# Fitting a minibinder to a Hymenoscyphus AA1-like domain

A leucine on a target loop stood out at this site, with leucine, alanine and tyrosine side chains from one binder helix gathered around it. The target was an AA1-like domain-containing protein from Hymenoscyphus, and its partner was a 91-residue minibinder. Nothing was measured at the bench: every structure and every effect on binding was a model's prediction.

Target sequence: MLFKNMMVFTVLVASVLASPTPDPKRKKSKNKKKGDVIVYTCDNSVGEFDIEQEWATAAVTEGGPVEGVNVFPFIFTTTYQFPEADARCNEKDQPLLTYPVRKDGSLVLKAESADPTTPVRVAYLKLDGTTLCGVISHVNEDENGRGSGELAPCQL

Starting binder: QEYEVSPELREIFRLRTLRFLAFRGYDPDEPLPERDKEALIDLFVAYARAEAGRAGEEVGKLSREERARLRALGRRVLEELLREYRREHGQ

This is the structural model for those sequences.
């Protein structure tokens, strides 16, 4: 009984947090890559930070194409677009998955991902389990790195 | 260059590689596309950084040289795993 209720609450919370958020109005334009490293620039309640694309790809590859049971990856739906991504990422009914990424680039292992203590997620195609759609972050972050509030895209 | 892949790291990477191949319907008689190899190499580097971090080393951003060495090592390990897979399942 308790386990089923916990799973329902977990799914509902994830769905609500992923729901109808407008784009952040305040952002600094950072459209430059750092040397030979491609980065996504995120901005949340603690400030601006970069996520290297290789860290995001590693997270996608660790997460894989199968939705977790009480751990990541989770199904993700959004009303906003990933303008620099594969067009399939932006199709209305295309299922995406999310997986956590730490700000220091360390990998979150799938079995240990239930409380990842990072506000940052990658979004990727469930269809192939490999196509990175973007990096997103909760707009709020607490002292332990847990995210809260709406998810907003990081800029490539 | 003195970094050695632990048996534990190699095994988890092998299992993730096999999961990747199974989902993609990998045919042992066909080469794995370079984009797929790159994704697995990115994962290898992430595992190697995690192992170094457990040893107390700061693993933040890698230098260009460190990144190149780890990626080259990851590529060698991946190619060994693919050859082993082909020997066992196709050739």
């Amino acid at each position: 009984m308790l386990f089923k209720n916990m799973m329902v609450f977990t799914v509902l919370v994830a769905s609500v947090l992923a729901s109808p958020t407008p784009d952040p109005k305040r952002k600094k334009s950072k459209n430059k890559k750092k040397g030979d490293v491609i980065v996504y620039t995120c901005d949340n309640s603690v400030g601006e930070f970069d996520i290297e694309q290789e860290w995001a790809t590693a997270a996608v590859t660790e997460g894989g194409p199968v939705e977790g049971v009480n751990v990541f990856p989770f199904i993700f739906t959004t009303t906003y677009q990933f303008p620099e991504a594969d067009a399939r990422c932006n199709e209305k009914d295309q299922p995406l998955l999310t997986y956590p990424v730490r700000k220091d680039g360390s990998l979150v292992l799938k079995a240990e991902s239930a409380d990842p203590t990072t506000p940052v997620r990658v979004a990727y195609l469930k269809l192939d389990g490999t196509t990175l759609c973007g990096v997103i972050s909760h707009v709020n972050e607490d002292e332990n790195g847990r995210g809260s509030g709406e998810l907003a895209p990081c800029q490539l | 260059q003195e970094y050695e892949v632990s048996p534990e790291l190699r095994e988890i990477f092998r299992l993730r590689t096999l999961r990747f191949l199974a989902f993609r319907g990998y045919d042992p008689d066909e080469p794995l596309p370079e984009r797929d190899k790159e994704a697995l190499i990115d994962l290898f580097v992430a595992y190697a950084r995690a192992e170094a971090g457990r040893a107390g080393e700061e693993v933040g951003k890698l230098s260009r040289e460190e990144r190149a060495r780890l990626r080259a090592l990851g590529r060698r390990v991946l190619e060994e795993l693919l050859r082993e897979y082909r020997r066992e399942h196709g050739q």

That leucine, target L107, met binder L43, A46 and Y47. Nearby, a target helix presented T57, A58 and T61 between the acidic E54 and E62. Each design made substitutions in the running best, initially the starting binder.

## Design 1: position 43

Next to the running best, the variant with L to F at position 43 was predicted to bind far worse. Leucine had rested against target T61, E62 and L107. Phenylalanine reached the same residues, but the binder shifted, and despite new contacts elsewhere, its Y47 lost a hydrogen bond to target E62. The rigid ring was probably too bulky for this spot.

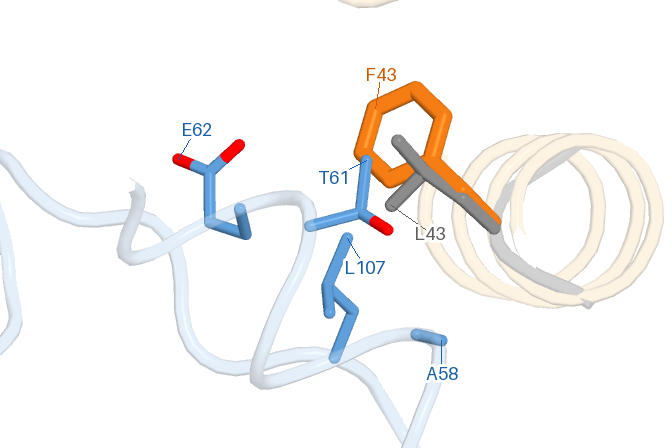
L to F at position 43, with the old side chain overlaid in gray, the new one in orange, and target A58, T61, E62 and L107 in blue. Dashes in these pictures mark polar contacts in a single prediction; the discussion ignores those that don't recur across predictions.

## Design 2: positions 40, 60 and 64

The variant with L to N at position 40, G to N at position 60 and R to H at position 64 bound far worse in the model. The original residues had only grazed target T61, D104 and D36, respectively, yet the variant could not be placed reliably. Such light contacts did not explain the loss.

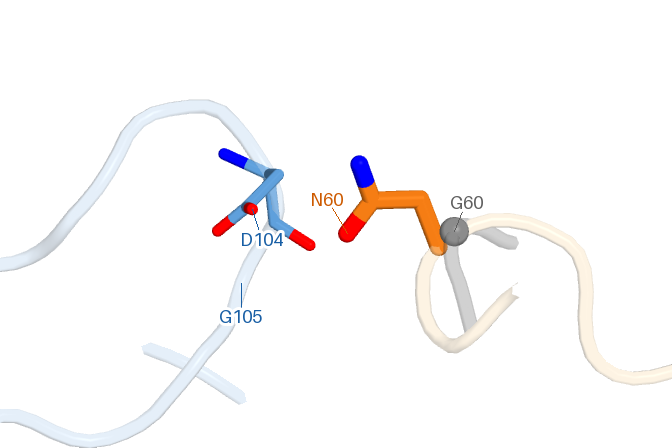
G to N at position 60, overlaid on the earlier pose near target D104 and G105.

## Design 3: positions 23 and 58

With F to R at position 23 and E to P at position 58, much predicted affinity was lost. Binder F23 had lain against target P65, L127 and D128, while binder E58 had no lasting contact. No convincing complex emerged. Trading an aromatic face for a charge may have spoiled the packing, or proline may have distorted the binder's loop.

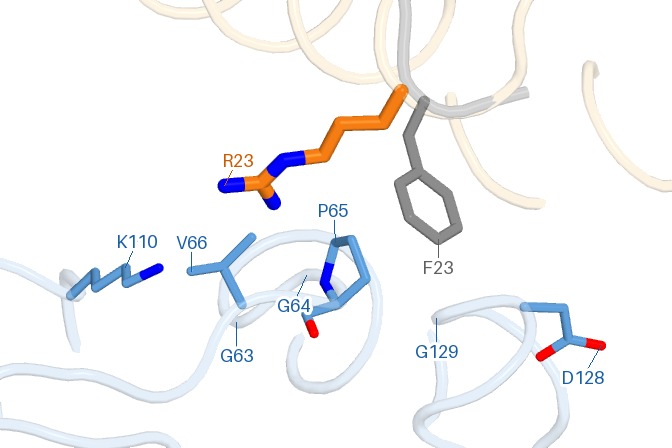
F to R at position 23, overlaid on the earlier pose near target G64, P65 and D128.

## Design 4: position 39

The computed verdict on A to S at position 39 was favorable. Alanine and serine both just brushed target T57 and T61, so the contacts did not explain the gain, although a hydroxyl might suit these polar neighbors. This design became the running best.

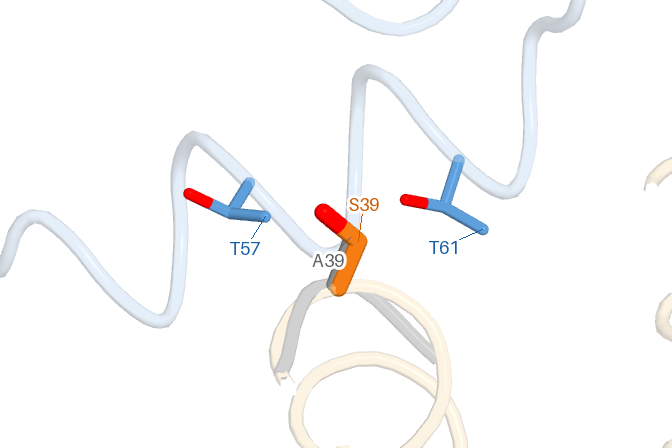
A to S at position 39, beside target T57 and T61.

## Design 5: positions 20 and 42

The binder received F to I at position 20 and D to T at position 42, and predicted binding declined steeply. Binder F20 had touched target T130, and binder D42 had sat against target E54, T57 and A58. The variant's placement was uncertain. Removing a negative charge near E54 looked helpful on paper, but either branched replacement may have fitted its helix poorly.

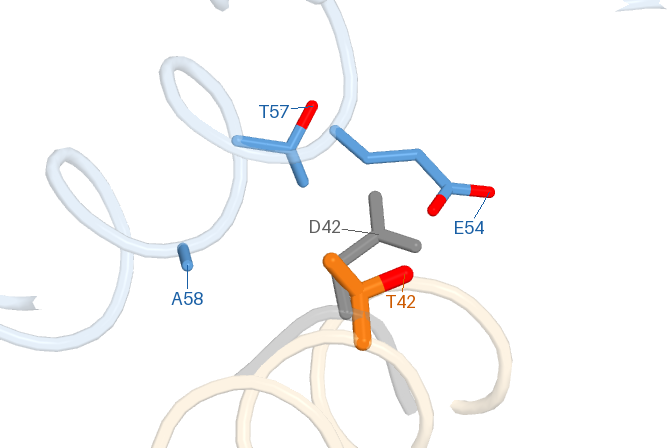
D to T at position 42, beside target E54, T57 and A58.

## Design 6: positions 16 and 57

By the model's reckoning, R to I at position 16 with E to R at position 57 made a far weaker binder. Binder R16 had formed a salt bridge with target E62, whereas binder E57 lay in a loop without a steady partner. No dependable pose remained, so the effect of removing the bridge could not be separated from that of reversing the loop's charge.

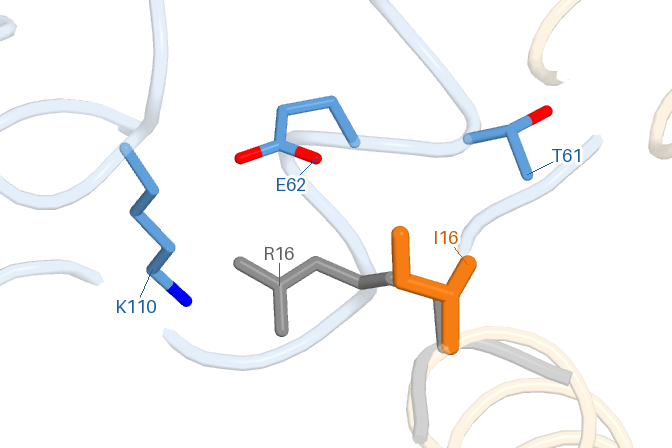
R to I at position 16, overlaid on the earlier pose near target T61, E62 and K110.

## Design 7: positions 4 and 46

Compared with the running best, the variant with E to R at position 4 and A to L at position 46 was expected to bind far worse. Binder E4 had made no regular contact, but binder A46 had nestled against target L107. The model found no reliable arrangement, plausibly because leucine needed more room than alanine's methyl group.

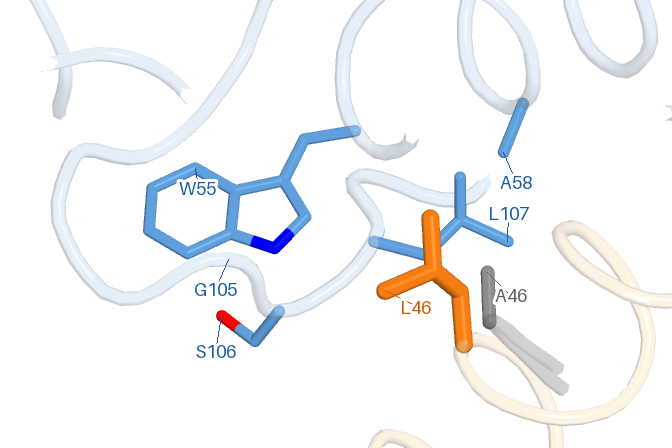
A to L at position 46, among target W55, A58, G105, S106 and L107.

## Design 8: position 40

The variant with L to I at position 40 bound far worse in the prediction. Leucine had only skimmed target T61, yet its isomer left the binder without a trustworthy pose. The contacts offered no explanation. Isoleucine branches closer to the backbone and may have disturbed the binder's second helix or its internal packing.

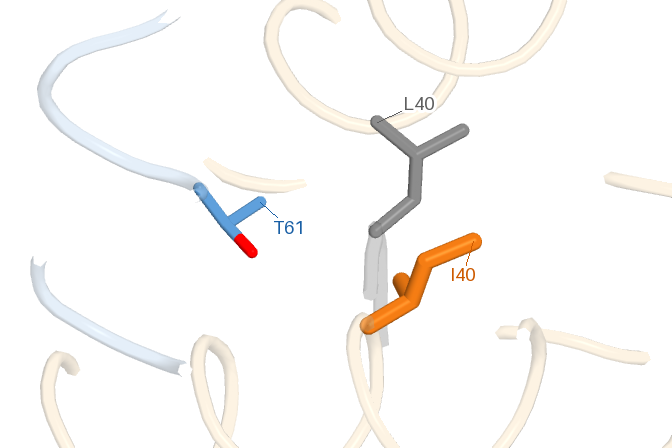
L to I at position 40, beside target T61.

## Design 9: positions 67 and 70

As a result of R to E at position 67 and L to A at position 70, modelled affinity fell sharply. Binder R67 had formed a salt bridge with target E54, while binder L70 had no stable target contact. The new complex was uncertain. Facing one glutamate with another probably caused repulsion, though shortening the leucine could also have loosened the binder's fold.

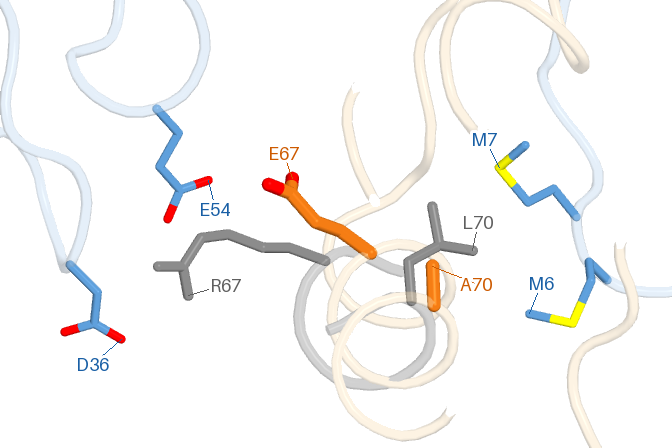
R to E at position 67 and L to A at position 70, overlaid on the earlier pose near target D36 and E54.

## Design 10: positions 4 and 53

The model judged E to R at position 4 with G to R at position 53 beneficial. Neither position had engaged the target steadily, and position 4 still did not. Binder R53, however, formed a salt bridge with target D104 and leaned on S106 and R102, despite the latter's like charge. The pose shifted, and binder A46 gained a backbone-to-backbone hydrogen bond with target L107.

These contacts made R53 the likelier contributor, although it was not introduced alone. Both substitutions joined S39 in the running best.

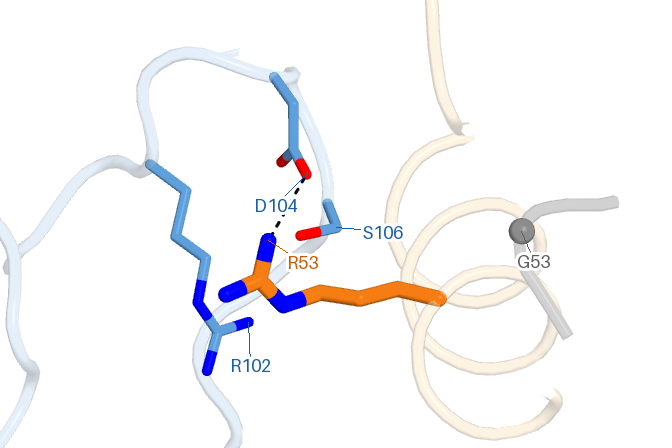
G to R at position 53, beside target R102, D104 and S106.

## Design 11: positions 39 and 46

The next substitutions were S to T at position 39 and A to I at position 46, and the predicted outcome was a large decline. Binder S39 had lightly touched target T57 and T61, while binder A46 had held close to the backbone of target L107. No credible pose was found. As in design 7, crowding at position 46 seemed likely, though threonine may have contributed.

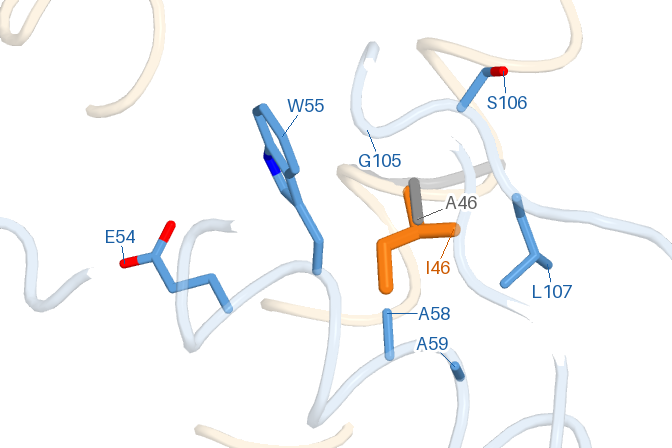
A to I at position 46, overlaid on the earlier pose near target W55, A58 and L107.

## Design 12: positions 16, 20 and 39

In the model's estimate, R to A at position 16, F to Y at position 20 and S to H at position 39 together made a stronger binder. Alanine gave up the salt bridge to target E62, but the pose moved and binder R19 took it over. Tyrosine kept phenylalanine's contacts with target T61 and T130. Histidine, reaching further than serine, settled against target T57 and T130.

Binder I12 also met target L109, and binder R24 met target T130, while some other contacts lapsed. No single substitution could be credited, and all three were carried forward.

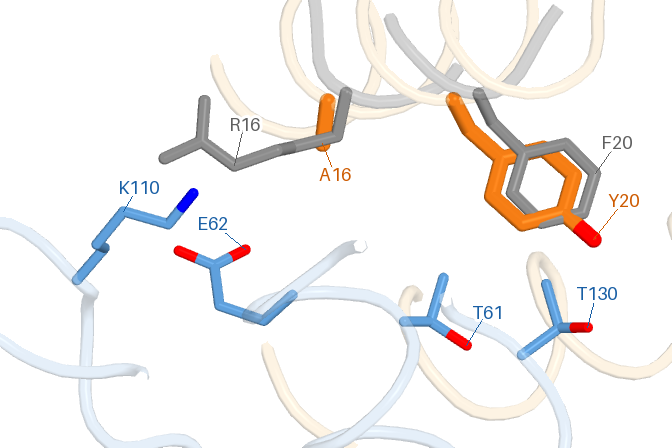
F to Y at position 20 and R to A at position 16, with target T61, E62, K110 and T130.

## Design 13: position 53

Against the running best, the variant with R to E at position 53 was predicted to bind far worse. Arginine's salt bridge to target D104 and its packing with R102 and S106 disappeared. Glutamate instead put a negative charge near D104, and the binder shifted. This lone substitution suggested that complementing D104 mattered more than complementing the positive R102.

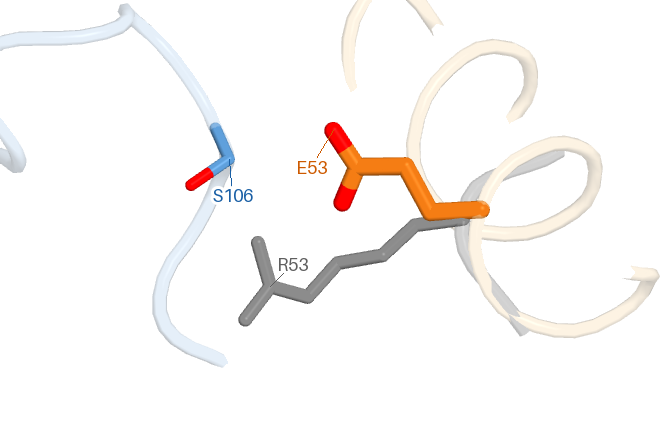
R to E at position 53, with the old binder overlaid on the new pose beside target S106.

## Design 14: positions 11 and 46

The variant with E to A at position 11 and A to P at position 46 was computed to bind far worse. Binder E11 had no persistent target partner, whereas binder A46 had both packed against and hydrogen-bonded to target L107. The model could not settle on a complex. Proline lacks a backbone amide hydrogen and tends to bend helices, making it the likelier cause.

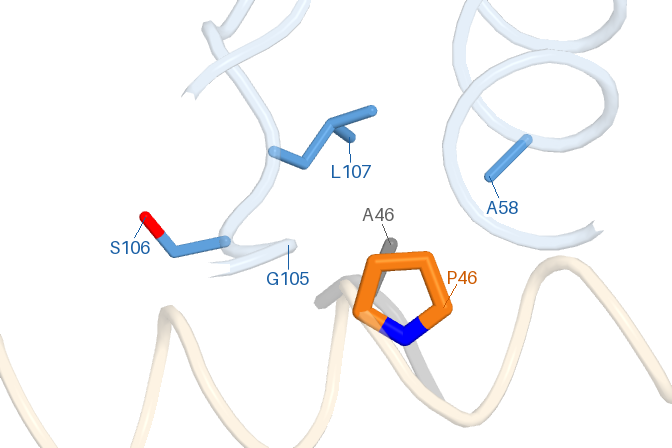
A to P at position 46, overlaid on the earlier pose near target A58, G105, S106 and L107.

## Design 15: positions 40, 49 and 53

Following L to T at position 40, R to K at position 49 and R to K at position 53, predicted affinity dropped heavily. Binder R49 had hydrogen-bonded to the backbone of target D104 and lain along G105 and S106, while binder R53 had paired with the D104 side chain. No secure placement survived.

Lysine keeps arginine's charge but lacks its flat, hydrogen-bonding guanidinium group. Still, design 8 showed that changing binder L40, despite its faint contact with target T61, could suffice for such a loss.

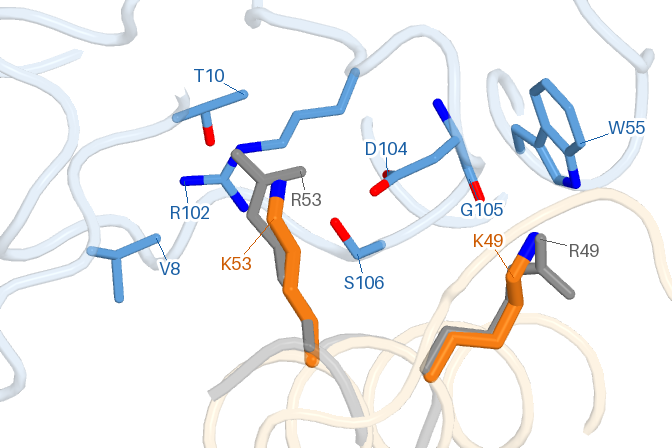
R to K at positions 49 and 53, overlaid on the earlier pose near target R102, D104, G105 and S106.

## Design 16: position 19

The model's verdict on R to N at position 19 was strongly detrimental. Arginine had held target E62 through a salt bridge and a hydrogen bond to its backbone. In the shifted pose, the shorter, neutral asparagine made no lasting contact. Losing E62 apparently outweighed any relief from the like charge of target K110.

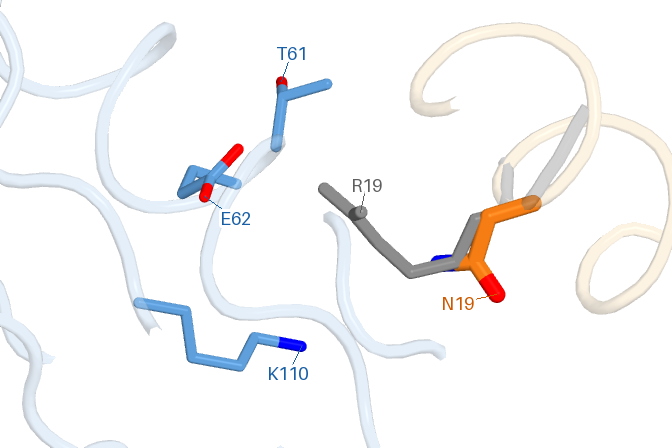
R to N at position 19, with target T61, E62 and K110.

## What this target wanted

Design 12 was the best overall, with a confidently modelled interface and far better predicted binding than the start. It carried E to R at position 4, R to A at position 16, F to Y at position 20, A to H at position 39 (by way of serine) and G to R at position 53.

Final binder: QEYRVSPELREIFRLATLRYLAFRGYDPDEPLPERDKEHLIDLFVAYARAEARRAGEEVGKLSREERARLRALGRRVLEELLREYRREHGQ

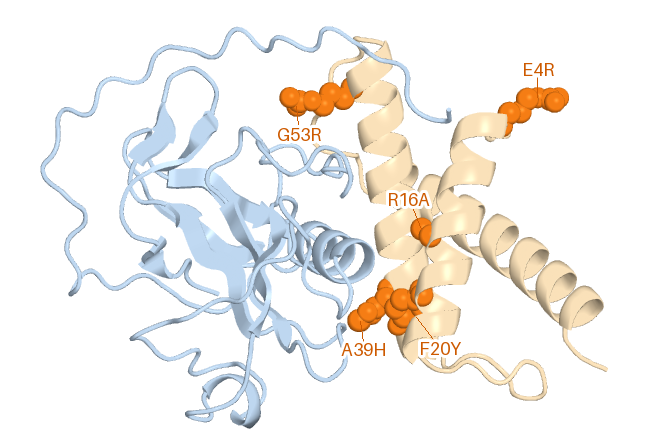
The final complex, with the target in pale blue, the binder in pale orange and side chains that differ from the start as orange spheres.

The predictions favored a close-fitting center against target L107: leucine at binder position 43, a small alanine at 46, and the retained Y47, which also hydrogen-bonded to target E62. Alongside it, they favored a design with rings at binder positions 20, 23 and 39, covering target T57, T61, P65 and T130, though none was tested alone.

Around that center, the predictions favored long, positive side chains facing the target's acids. The clearest cases were binder R19 at target E62 and binder R53 at target D104, with less direct support for binder R67 at target E54. They disfavored phenylalanine at binder position 43, an acid at 53, asparagine at 19 and isoleucine at 40, and probably also bulk or proline at 46 and an acid at 67.